The target was holo-[acyl-carrier-protein] synthase.

Target sequence: MKNVTSIEHPSVGIDIIEIDRIARTLARFGERFLHRVYTEDEIDYCRGKPSRLAARFAAKEAVSKALGVGIVWREGVYWRDVEVTRDRRGKPGVRLYGGALERAQQEGLLNWSLSLSHSREYAVAMVVAT

Starting nanobody (VHH), numbered sequentially along the chain: QVQLQESGGGLVQPGGSLRLSCAASGTIVSESNMGWYRQAPGKERELVASILRSGIKIYAESVEGRFTISRDNVKNTLYLQMNSLKPEDTAMYYCRDDTTESWGQGTQVTVSS

Predicted complex (target, then binder):
Amino acid sequence: MKNVTSIEHPSVGIDIIEIDRIARTLARFGERFLHRVYTEDEIDYCRGKPSRLAARFAAKEAVSKALGVGIVWREGVYWRDVEVTRDRRGKPGVRLYGGALERAQQEGLLNWSLSLSHSREYAVAMVVAT
Amino acid sequence: QVQLQESGGGLVQPGGSLRLSCAASGTIVSESNMGWYRQAPGKERELVASILRSGIKIYAESVEGRFTISRDNVKNTLYLQMNSLKPEDTAMYYCRDDTTESWGQGTQVTVSS
């Protein structure tokens, strides 16, 4: 049985980003940008597609907001500590590592739900943690 | 000193095709991140397609499936094959070496009936 007290006040994070910003950053910095921000599984899935990369970037930002850390990467939480996953049906999820996992455990945020969407110009991600 | 010279623009009907070329000197296209950008009147310049030195190709959503970026390392030339052209593809097209941040002068593509 889940802890009902944790569910009373779920943590939420949302982020929106211009897909073109991600595309330009990738064009400028290349493989260094990919390996700094994304896990190998994310890189393999995205295949260089800016919309996929942007959605995952927004997801990582949304997680940092749900953890309450505003400038998450300065506190020992790195981009690759937040991984967007896919189940067998392609449904997105979140896996945490390192400092992100430690912060989530400290805050009691053990269950994460993720939704992604994009238009031609923007990608958005929303997370709910409980 | 990097010099980039675009060619291949012109006037074409909707549904038509064009191939843009960007002859480069002072840089080696296979050792740089190279890209095509476009700017329509009254709009901000946008990335159309890029090819990284690793060979990864990046396309704007609006052109994916219709445009193909490539390079010829012997001729030191970057290409953009544009198929199924639409009026909204009308713009000045620029070649850019994203690594050195160098721009070409541009070539006009106009798609109209």

All structures and binding outcomes here were predicted from modeled interfaces, not measured.

The first design made the mutation S50D in the binder's CDR2 and came out far behind the starting nanobody in the prediction. The serine had only grazed the target's helical A27, and the aspartate variant could not be placed reliably on the target. A carboxylate is costly to shield from water, and an alanine probably offered it nothing in return.

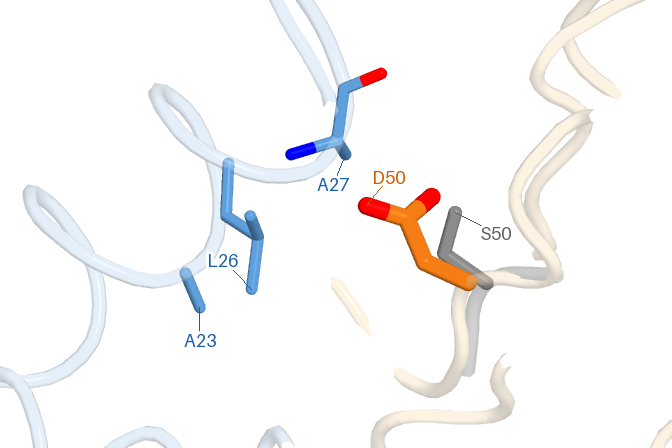
S50D laid onto the earlier design's pose near target A23, L26 and A27, with the old side chain gray, the new one orange and target residues blue. Dashes in these pictures mark polar contacts in a single prediction; some don't hold up in repeat predictions, and the text doesn't count them.

N33L, in CDR1, underperformed the starting design in silico by a wide margin. The asparagine had formed a hydrogen bond to the backbone of target A27. A leucine side chain is similar in size but cannot make that bond, which may be why no dependable binding pose emerged.

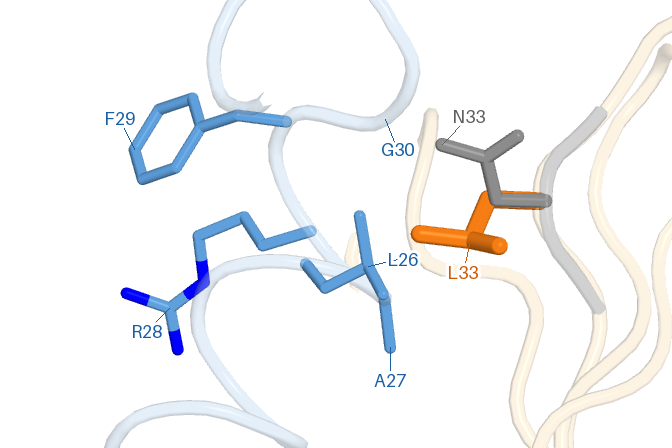
N33L overlaid on the earlier pose, beside target residues L26 through G30.

With S54T in CDR2, the design fell behind the start in the prediction. The serine had both hydrogen-bonded to target E31 and rested against it, whereas the variant's placement was uncertain. Since threonine keeps a hydroxyl, its added methyl group may have crowded the site or turned the hydroxyl away.

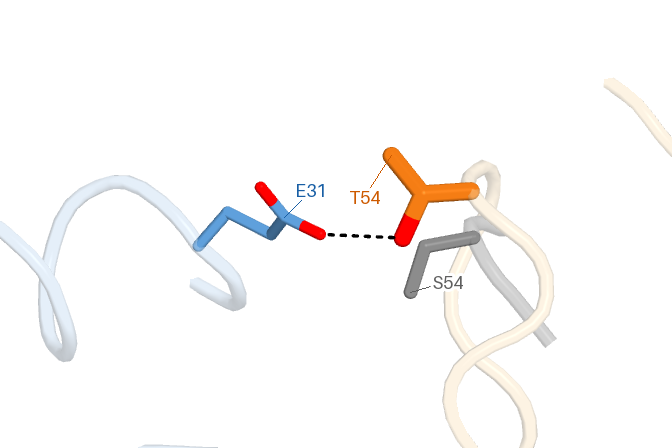
S54T shown with the target's E31.

The CDR2 mutation S50T underperformed the starting design in silico. Serine's light touch on target A27 gave way to a complex that could not be modeled with confidence. Threonine is uncharged, so this suggested that size or shape mattered here as well as charge.

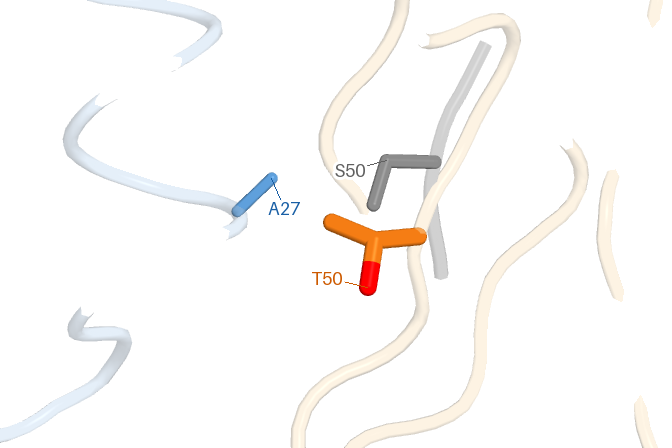
S50T next to target A27.

Next came S54I, which trailed the start in the prediction. Isoleucine removed the hydroxyl that had bonded to target E31, and the variant had no well-defined pose. Like threonine, it branches close to the backbone, a shape that perhaps fitted this position poorly.

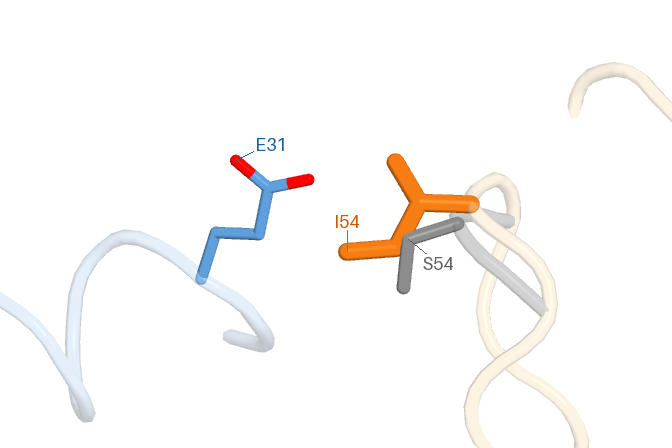
S54I beside target E31.

L52M, also in CDR2, heavily underperformed the starting design in silico. The leucine had lain against target L26, A27 and G30, where a helix runs into a loop; with methionine, no trustworthy arrangement was found. Both side chains are hydrophobic, so the patch seemed to prefer a compact, branched one to a longer, flexible one.

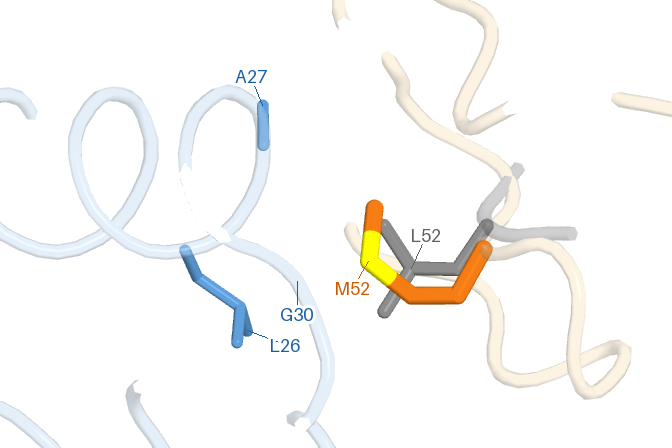
L52M with target L26, A27 and G30.

In CDR3, R96L came out behind the start in the prediction. The arginine had made no consistent contact with the target, and the leucine variant's pose was unreliable, so the contacts did not explain the result.

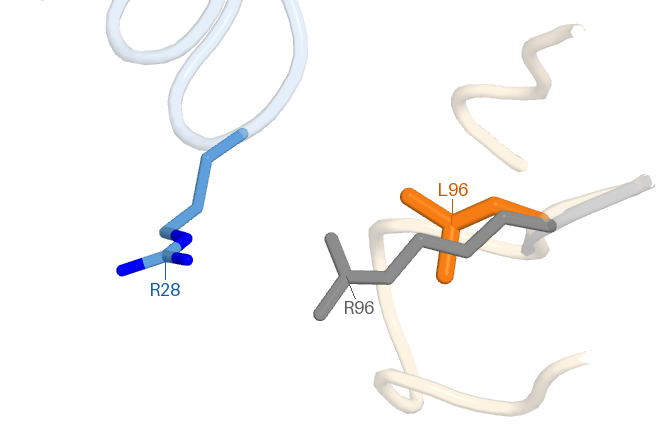
R96L superimposed on the earlier pose, near target R28.

The CDR3 mutation D98N outperformed the starting design in silico. The aspartate had simply rested against target A27; the asparagine kept that contact and added a hydrogen bond to the same residue's backbone. The binder's S50 also settled against A27. An amide can donate a hydrogen bond to a backbone carbonyl, as a charged carboxylate cannot, which plausibly accounted for the gain. D98N was carried forward.

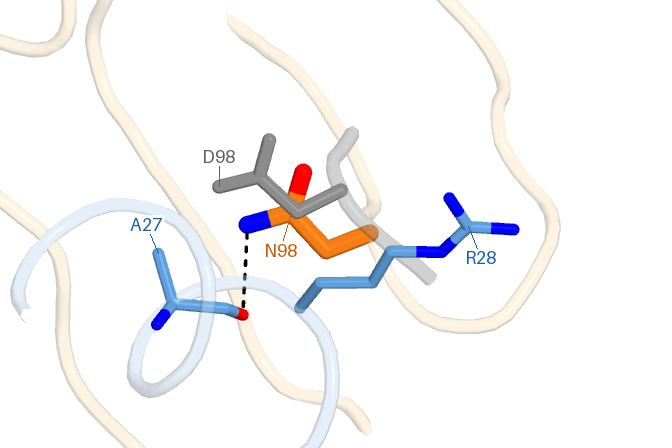
D98N alongside target A27 and R28.

Adding I56L in CDR2 put the next design ahead of the best design so far in the prediction. Isoleucine had only brushed target L34 and G48, while leucine packed against G48. Moving the branch one carbon outward probably let the side chain reach the loop backbone that glycine leaves exposed. I56L was retained alongside D98N.

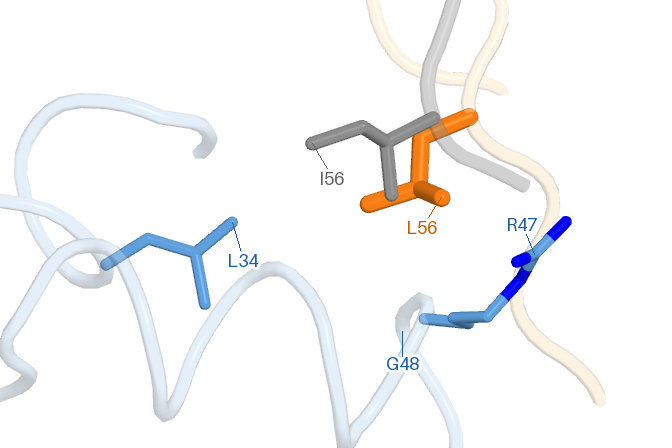
I56L with target L34, R47 and G48.

On that double mutant, S50E underperformed badly in silico. The serine now sat against target A27, and with glutamate the model gave no convincing complex. All three replacements tried here were larger than serine and the two acidic ones fared worst, consistent with a tight space that was especially unfriendly to negative charge.

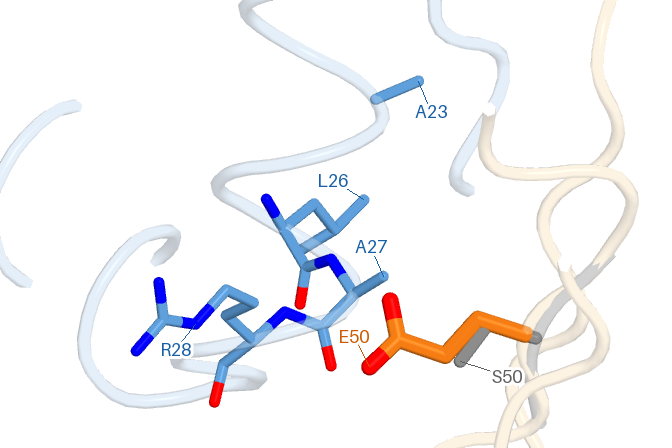
S50E laid onto the earlier pose, with target A23, L26, A27 and R28.

The charge reversal R96E finished behind the best design so far in the prediction. In this background the binder's arginine lay near target R28, a like charge, and glutamate turned that pairing into a salt bridge. However, the binder's N98 lost its packing against R28. That loss may have offset the bridge, but leucine had also fallen behind here, so R96 may have had a role the contacts did not reveal.

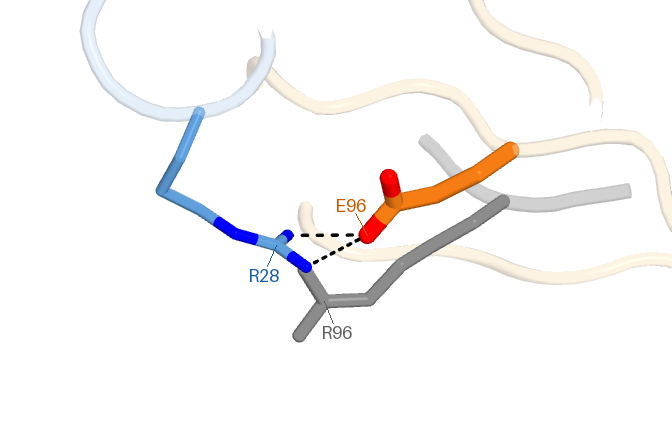
R96E and the target's R28.

E101Y, further along CDR3, greatly underperformed the best design so far in silico. The glutamate had formed a salt bridge with target R28, which the tyrosine hardly reached. The binder's L52 also lost contact with target L26, and its R96 no longer sat close to R28. Any relief of that repulsion apparently could not make up for the lost charge pair and packing.

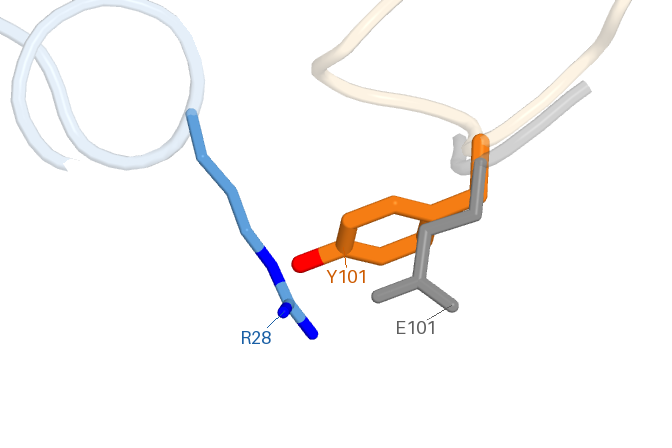
E101Y shown with target R28.

Back in CDR2, L52I came out ahead of the best design so far in the prediction. Leucine had by then been in contact with target L26, A27, G30 and E31, and isoleucine kept all but A27. Meanwhile, the binder's N33 gained a hydrogen bond to the backbone of target R28. The altered branching may have let the neighboring loops seat better while preserving a compact hydrophobic contact. L52I joined I56L and D98N.

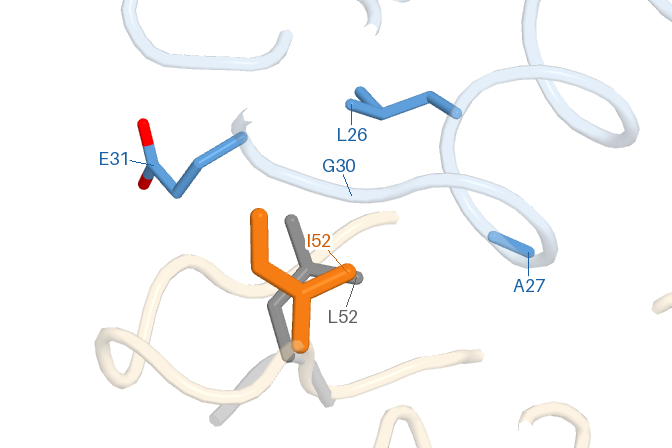
L52I among target L26, A27, G30 and E31.

At the same position, I52E fell far behind this triple mutant in the prediction. Isoleucine had covered target L26, G30 and E31, whereas the glutamate variant could not be confidently positioned. A flexible acid was probably a poor match for both the nonpolar patch and the negative charge of E31.

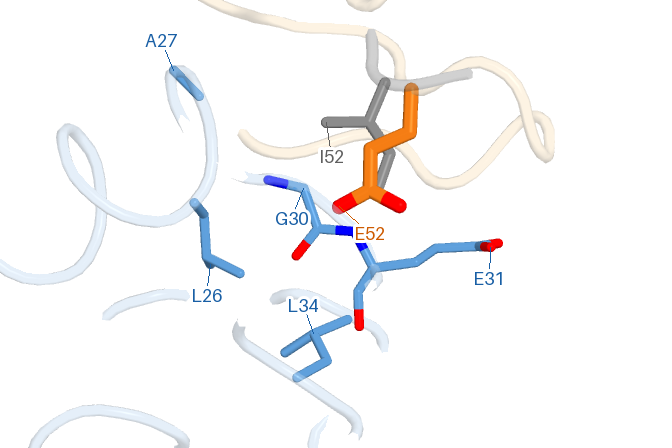
I52E with target L26, A27, G30, E31 and L34.

A design carrying L56E underperformed the best design so far by a large margin in silico. Leucine had leaned on target G48, and no reliable pose was obtained after its replacement. This contact likely depended on a nonpolar side chain that could shed water more easily than glutamate.

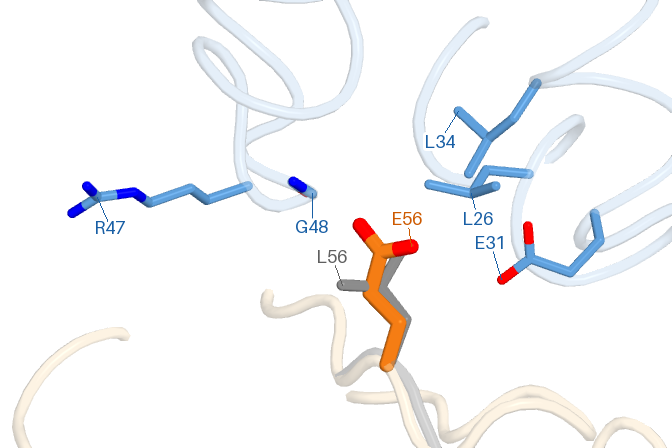
L56E overlaid on the earlier pose, near target L26, E31, L34, R47 and G48.

S54R left the design far behind the best design so far in the prediction. Arginine still touched target E31, but serine's hydrogen bond was gone, and no salt bridge replaced it despite the opposite charges. Together with the threonine and isoleucine results, this pointed to a need for a small, precisely placed hydroxyl.

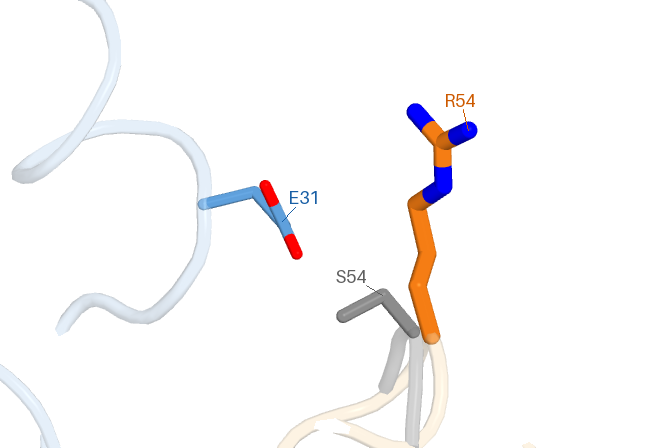
S54R next to target E31.

The best design overall combined L52I, I56L and D98N. It far outperformed the starting nanobody in silico, and its interface was modeled with confidence.

Final sequence: QVQLQESGGGLVQPGGSLRLSCAASGTIVSESNMGWYRQAPGKERELVASIIRSGLKIYAESVEGRFTISRDNVKNTLYLQMNSLKPEDTAMYYCRDNTTESWGQGTQVTVSS

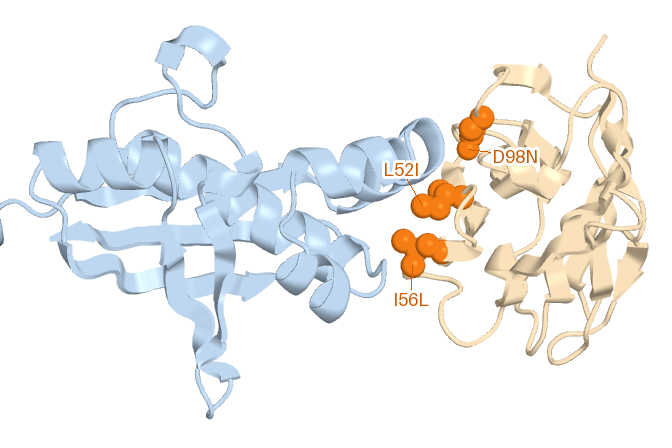
The whole final complex, with the target pale blue, the binder pale orange and the side chains changed by L52I, I56L and D98N as orange spheres.

The predictions favored a binder that covered the target's stretch from A23 to E31 and its loop around G48 with branched hydrophobic side chains. Binder I52 lay on target L26, G30 and E31, and binder L56 on target G48; at both positions, the choice between leucine and isoleucine mattered. Binder L47 met target A23, R24 and A27, and binder I58 met target A23, L26 and P50, though neither was varied.

Around that packing, the predictions preferred short polar side chains: asparagines at binder positions 33 and 98 to bond to the backbone of target R28 and A27 respectively, serine at 54 to bond to target E31, and serine at 50 to fit against target A27. They also favored glutamate at binder position 101 opposite target R28. A second salt bridge, from binder E64 to target K49, went untested.

The changes to avoid, as modeled, were acids at binder positions 50, 52 and 56, extra bulk at 50 or 54, methionine at 52, and loss of the N33 amide or the E101 charge. Binder R96 was better left alone, and placing an opposite charge beside target R28 or E31 was not in itself enough to improve predicted binding.